Biochemist: The target is an N-acetyltransferase from Paenibacillus, possibly just one domain of it.

Target sequence: MIHTYPVGEADSQFLYELYVSTRWEEVRSWGWEETMIHPFLKLQWTAQQHSYSHQYPGAEHLILAYDEQKVGQALVARSGSSLSLVDLSMLPAWRNRGLGTLFIQELQAEATAESIPIRLSVLQNNRALRLYERLGFRHKAYNGLHIQMEWSSLPTK

Starting minibinder: SSSRSRYRRALRRLGRAIVAFGKKLYRPLFGSGNDDDDTPAERQLKMKQIRAFLQTVRYFLEAQQ

Predicted starting complex, target first:
């Protein structure tokens, strides 16, 4: 059974380890020794968390759990006129098992109840792009690196 | 208040750590007069490292506004 709960102080180590797991293979390919990789990932993660806190004050930071095991995290910002899925990540061992789908479908139910869209930004080469497309997110813009996507329950042509 | 003070101290520590990391990055990337000897693949990796470091700096600056 998948469920979510708000991030607390006890989750900090999990969140960092999750971040490392999402970045390790890419960063390792840049030719750094591990003595450079670990400090870099710590700095980038720390800076990203401060940036998100500043850009999205009041955003809901959630642990995703399956059968009492932490499997991922999400950051959701609500503006009254839209939901933004600012960040979503899963441990590699838990990807491709439908857990991301279940989480996003819960957001879609909330957005439908409030009659607001869901928005997100995804790198064009991110595998999650196909998931978002299958769930009905549409491309709205492209800035040369990220695709801006939106989902709405309202009928379109 | 103590929470605002803690936040500002955390940002200053982060800034110092970013500068220290940049110094470590600079020496392998720019510390020899033979940078012209890089293969195209080596240049690509150096550019990825520089871009990644600049993204860290961007996050830091965003956190201060």
């Amino acid at each position: 059974m998948i469920h979510t709960y708000p991030v607390g102080e006890a989750d900090s180590q999990f969140l960092y380890e999750l971040y490392v797991s999402t970045r390790w293979e890419e960063v390792r390919s840049w030719g750094w020794e591990e003595t450079m990789i670990h400090p870099f990932l710590k700095l980038q993660w720390t800076a990203q968390q401060h940036s998100y806190s500043h850009q999205y004050p009041g955003a809901e930071h959630l642990i995703l759990a399956y059968d009492e095991q932490k499997v991922g995290q999400a950051l959701v910002a609500r503006s009254g006129s839209s939901l933004s899925l600012v960040d979503l990540s899963m441990l590699p061992a838990w990807r491709n098992r439908g857990l991301g789908t279940l989480f996003i479908q819960e957001l879609q139910a909330e957005a439908t109840a409030e009659s607001i869209p869901i928005r997100l930004s995804v790198l064009q080469n991110n595998r999650a792009l196909r998931l978002y497309e299958r769930l009905g997110f549409r491309h709205k813009a492209y800035n040369g690196l990220h695709i801006q996507m939106e989902w709405s329950s309202l009928p379109t042509k | 208040s103590s929470s605002r003070s803690r936040y500002r101290r955390a940002l200053r520590r982060l800034g110092r750590a970013i500068v220290a990391f940049g110094k470590k990055l600079y020496r392998p990337l720019f510390g020899s007069g033979n940078d012209d000897d890089d293969t195209p693949a080596e240049r690509q990796l150096k550019m990825k490292q520089i871009r990644a470091f600049l993204q860290t700096v961007r996050y830091f600056l965003e956190a201060q506004q």

Where is the site?

Structural biologist: On a mostly helical surface, running from the target's W30, W32, M36 and F40, past L43 and Q44, to H50 and Q55. Two binder helices lie against it. Every structure and binding change here is a computational prediction rather than an observation.

Biochemist: Each step mutates the working design, the best so far. What does I18L/Q55M/Y59M do?

Structural biologist: The binder's I18 and Q55 graze the target's L43 and Q44 respectively, while Y59 lies against Q44, A47, Q48 and S51 and hydrogen-bonds to Q48. The trio is predicted to destabilize the complex greatly, leaving no reliable pose. Losing the ring may matter, but the mutations aren't separated.

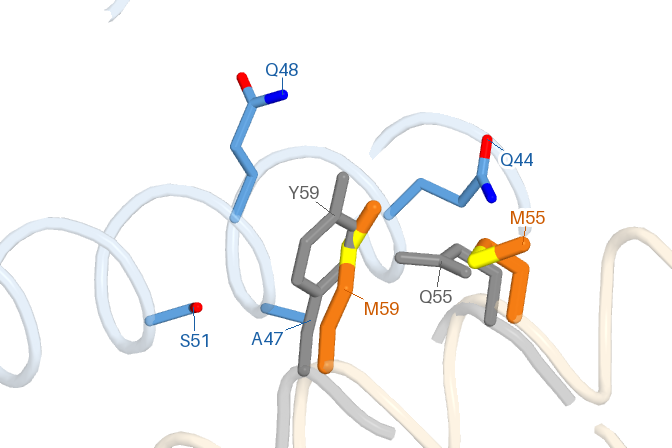
Y59M and Q55M near target Q44, A47, Q48 and S51, with old side chains gray, new ones orange and target residues blue. Only one of the repeated predictions is pictured each time, with dashes for its possible hydrogen bonds; the description keeps to bonds found in a majority of the models.

Biochemist: And Q49L?

Structural biologist: Q49 rests against the target's W30 and W32, hydrogen-bonding to W32 and the W30 backbone. The calculation strongly disfavors leucine and cannot place the binder confidently. Leucine's side chain forms no hydrogen bonds, which probably explains it.

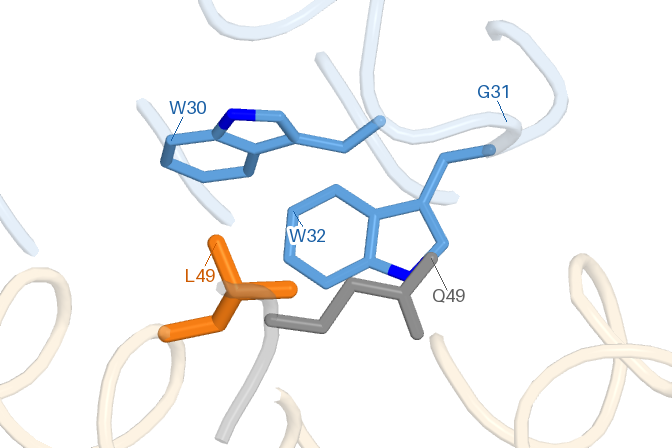
Q49L overlaid on the earlier pose, with target W30, G31 and W32.

Biochemist: What about L11F/L45Q/A63G?

Structural biologist: L11 and A63 contact the target's H50, and L45 its W30. This variant underperforms in silico. F11 keeps H50, and Q45 keeps W30 while hydrogen-bonding to the S29 backbone. The binder's Y7 gains a hydrogen bond to H50, but G63 only brushes it. Glycine may loosen the helix, though any of the three could be responsible.

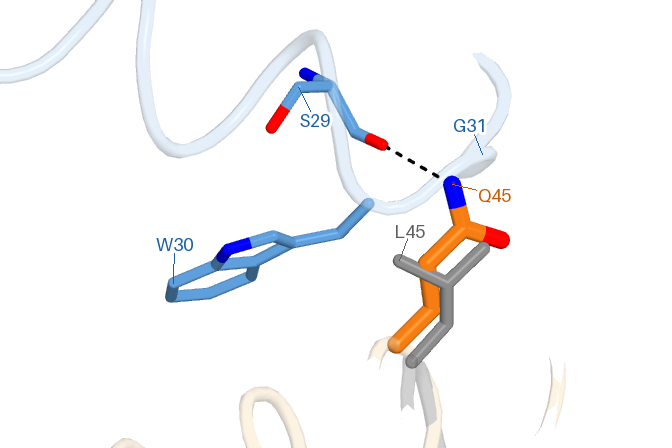
L45Q beside target S29, W30 and G31.

Biochemist: How does L14Y fare?

Structural biologist: L14 sits against the target's T46 and A47. With tyrosine, the binder is predicted to bind much more weakly, and its placement is uncertain. The ring is probably too large for close packing against that helix.

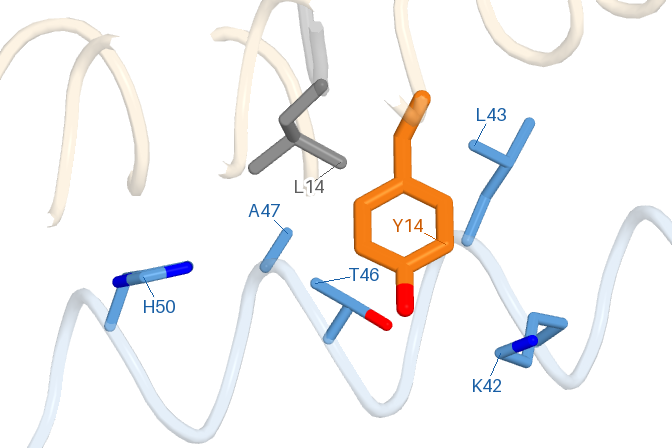
L14Y overlaid on the earlier pose, with target L43, T46, A47 and H50.

Biochemist: And A63N?

Structural biologist: A63 touches the target's H50. Asparagine is far inferior by the score, yielding no dependable pose. A bigger, polar side chain may not fit where a methyl does.

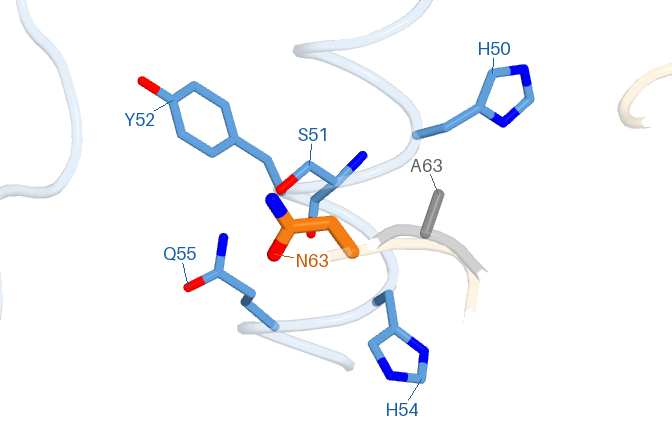
A63N overlaid on the earlier pose, with target H50, S51, H54 and Q55.

Biochemist: What happens with A52D/Y59W?

Structural biologist: A52 contacts the target's W30 and F40, and its backbone hydrogen-bonds to Q44. Y59 spans Q44, A47, Q48 and S51. The pair is predicted to stabilize the complex and becomes the working design.

D52 adds a salt bridge to the target's R23 and another hydrogen bond to Q44, despite the like charge of E26 nearby. W59 covers the same residues as tyrosine, without the Q48 hydrogen bond. The binder's F53 and T56 gain packing against F40 and Q44 respectively, while K48 loses its packing on W30 and Q49 its bond to that backbone. The broader ring or the charge pair could be helping.

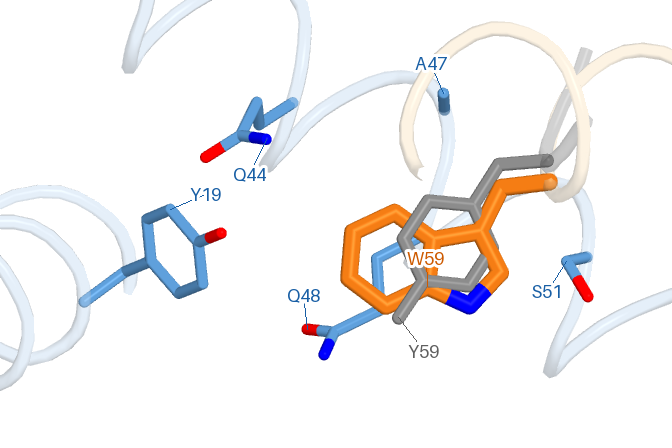
Y59W with target Q44, A47, Q48 and S51.

Biochemist: What does Y7R do from there?

Structural biologist: Y7 leans on the target's H50. Arginine underperforms badly in silico, with no trustworthy pose. Histidine may need a ring against it here, rather than a flexible, charged chain.

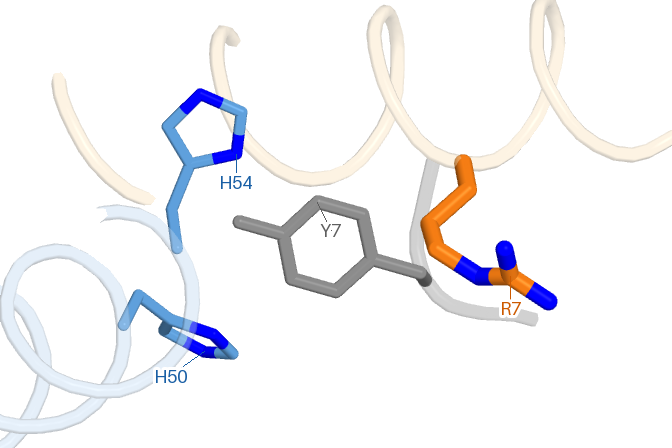
Y7R overlaid on the earlier pose, with target H50 and H54.

Biochemist: And F53Y?

Structural biologist: F53 meets the target's F40. The mutation is predicted to destabilize the complex severely, and no convincing pose emerges. The added hydroxyl may be crowded or buried without a partner.

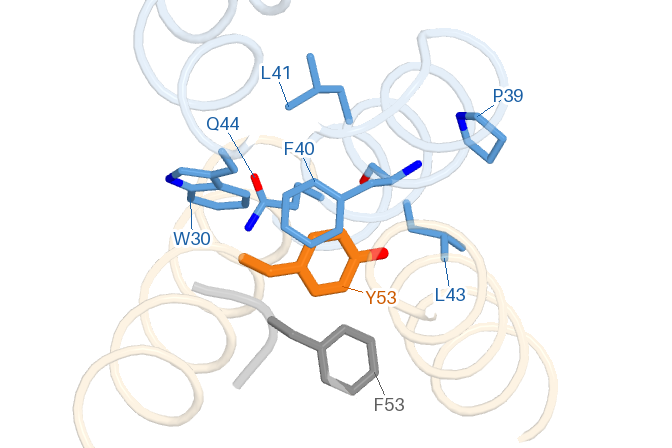
F53Y overlaid on the earlier pose, with target W30, F40, L43 and Q44.

Biochemist: How about A17P?

Structural biologist: A17 just reaches the target's L43. Proline is heavily disfavored by the calculation, which finds no clear pose. Lacking a backbone NH, it probably disrupts the binder's first helix.

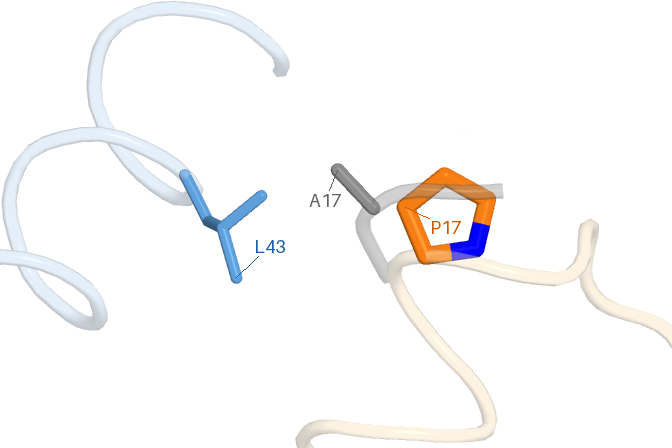
A17P beside target L43.

Biochemist: What comes of L11V/F21M?

Structural biologist: L11 touches the target's H50, and F21 nestles among W32, M36, F40 and L43. The pair is about level by the score and isn't kept. V11 has no lasting target contact, M21 trades W32 for P39, and the binder's I18 settles against L43. Methionine seems an adequate hydrophobic substitute, at least in this combination.

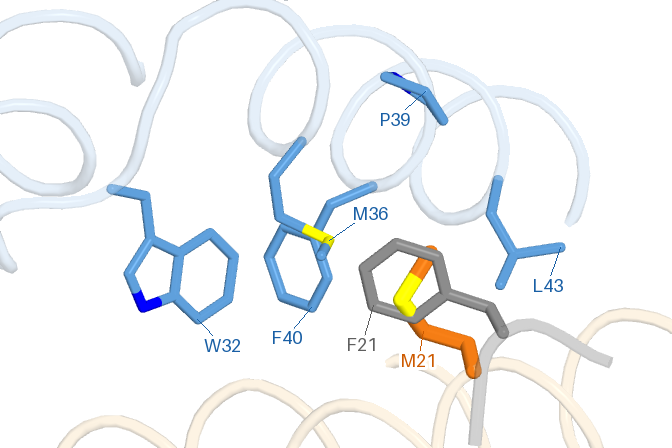
F21M with target W32, M36, P39, F40 and L43.

Biochemist: And F21Q?

Structural biologist: That replaces the same ring, in the same cluster. The variant is predicted to bind far more weakly, without a credible pose. Glutamine is close to methionine in size, so its polarity is the likely problem in this greasy patch.

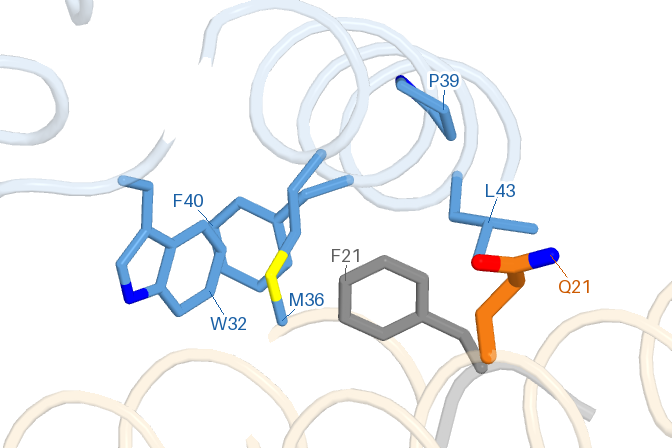
F21Q overlaid on the earlier pose, with target W32, M36, F40 and L43.

Biochemist: What about A17E/K48I/F60Y?

Structural biologist: These binder residues only skim the target, at L43, W30 and A47 respectively. The combination outperforms in silico and is carried forward. E17 now packs against L43 and I48 against W30, while Y60 stays peripheral. Extra nonpolar contact, including glutamate's carbon stem, may explain the gain, but no mutation can take sole credit.

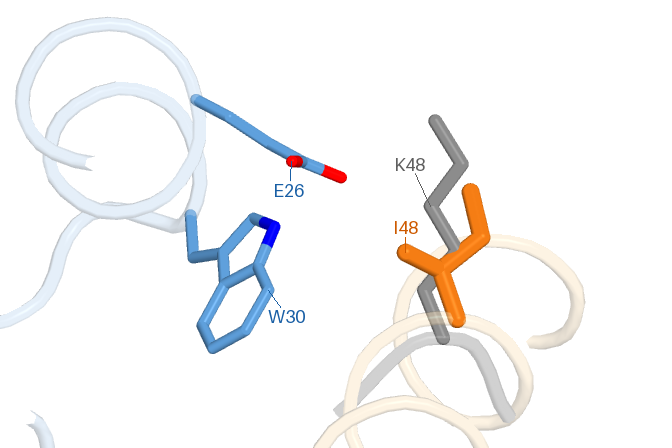
K48I near target E26 and W30.

Biochemist: And P28Y?

Structural biologist: P28, in the binder's first helix, has no persistent target contact. With tyrosine, the design is predicted to bind more tightly, so it stays. Y28 reaches the target's W32 and M36, probably extending the hydrophobic interface. Removing proline may also steady the helix.

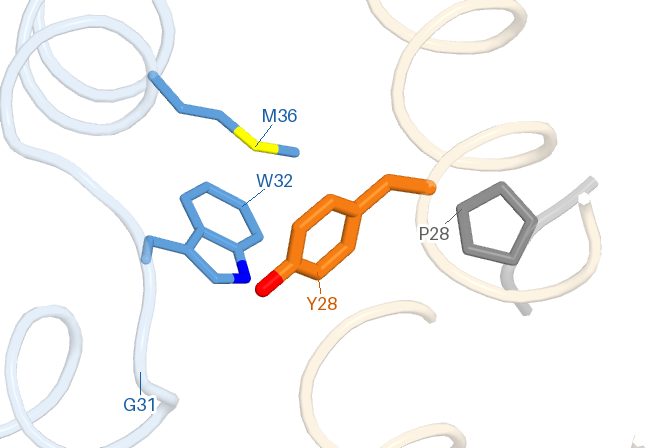
P28Y with target G31, W32 and M36.

Biochemist: How does I18L/D52W compare?

Structural biologist: I18 grazes the target's L43. D52 pairs with R23, hydrogen-bonds to Q44 and contacts W30 and F40. The calculation favors neither version, so the working design stands. L18 remains marginal, while W52 lies against R23, E26, V27, W30, F40 and L145 and keeps the backbone bond to Q44. Broader packing may offset the lost salt bridge.

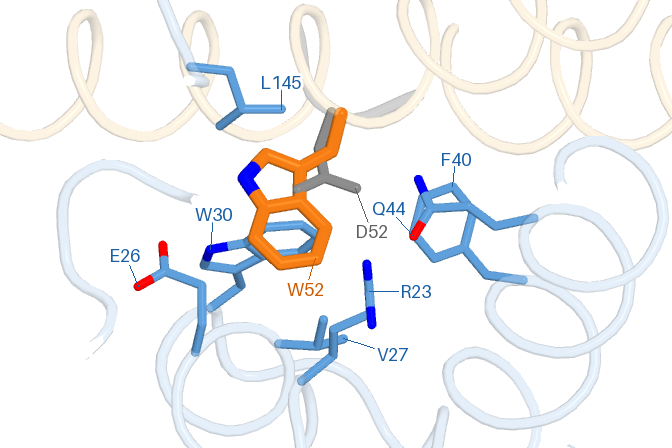
D52W with target R23, E26, V27, W30, F40, Q44 and L145.

Biochemist: And E17K/D52A?

Structural biologist: E17 rests on the target's L43, and D52 has its links to R23 and Q44. Predicted binding is essentially unchanged, and neither mutation is adopted. K17 still contacts L43, suggesting that the stem matters more than the charge. A52 retains only W30 and the backbone bond to Q44. The salt bridge thus looks dispensable, hinting that W59 drove the earlier gain.

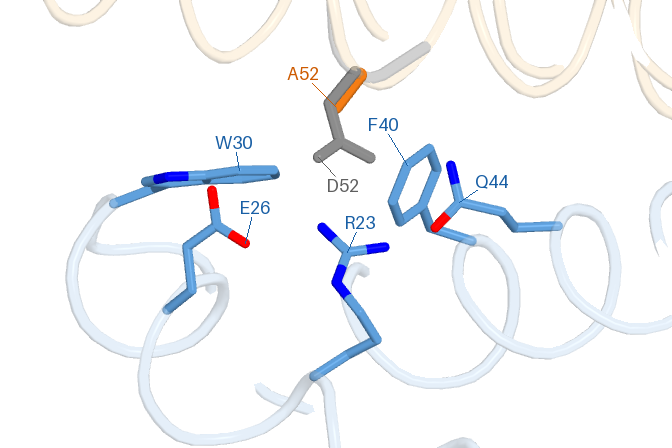
D52A with target R23, E26, W30, F40 and Q44.

Biochemist: What does E62S do?

Structural biologist: E62 hydrogen-bonds to the target's S51 and Q55. Serine performs about equally in silico, and glutamate stays. S62 bonds to both partners too, so a charge seems unnecessary.

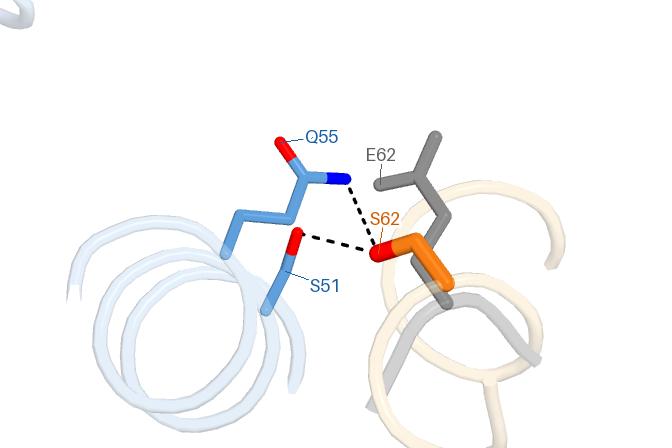
E62S with target S51 and Q55.

Biochemist: And E17L/L25D/D52L?

Structural biologist: E17 contacts the target's L43, L25 its W32, and D52 the region around R23 and Q44. The variant is far inferior by the score and has no reliable pose. Since positions 17 and 52 accept varied side chains, I suspect the charge placed against W32, though L25D isn't tested alone.

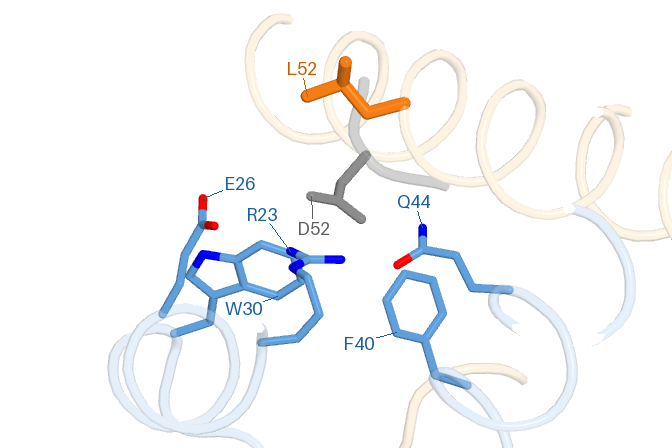
D52L overlaid on the earlier pose, with target R23, E26, W30, F40 and Q44.

Biochemist: Which design is best overall?

Structural biologist: The one carrying A17E/P28Y/K48I/A52D/Y59W/F60Y. It is predicted to bind much more tightly than the start, with a confidently modelled interface.

Final sequence: SSSRSRYRRALRRLGREIVAFGKKLYRYLFGSGNDDDDTPAERQLKMIQIRDFLQTVRWYLEAQQ

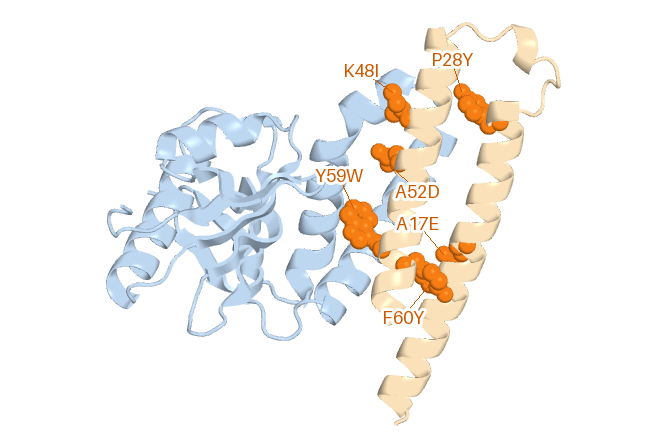
The final complex, with the target pale blue, the binder pale orange and side chains that differ from the start as orange spheres.

Biochemist: So what does this target want from a binder?

Structural biologist: The predictions favor hydrophobic cover for the target's W30, W32, M36, F40 and L43. That means phenylalanine or perhaps methionine at binder position 21, tyrosine at 28, phenylalanine at 53, and probably aliphatic residues at 25, 45 and 48. Glutamine at 49 supplies a hydrogen bond to the target's W32.

Along the target helix from Q44 to S51, they favor a large aromatic at binder position 59, leucine at 14, tyrosine at 7 and alanine at 63. Position 62 takes either hydrogen-bonding residue tried, and 17 and 52 appear flexible about charge.

They disfavor proline within the first helix, polar groups at 21 and 53, extra bulk at 14 and 63, arginine at 7, leucine at 49, and probably a charge at 25.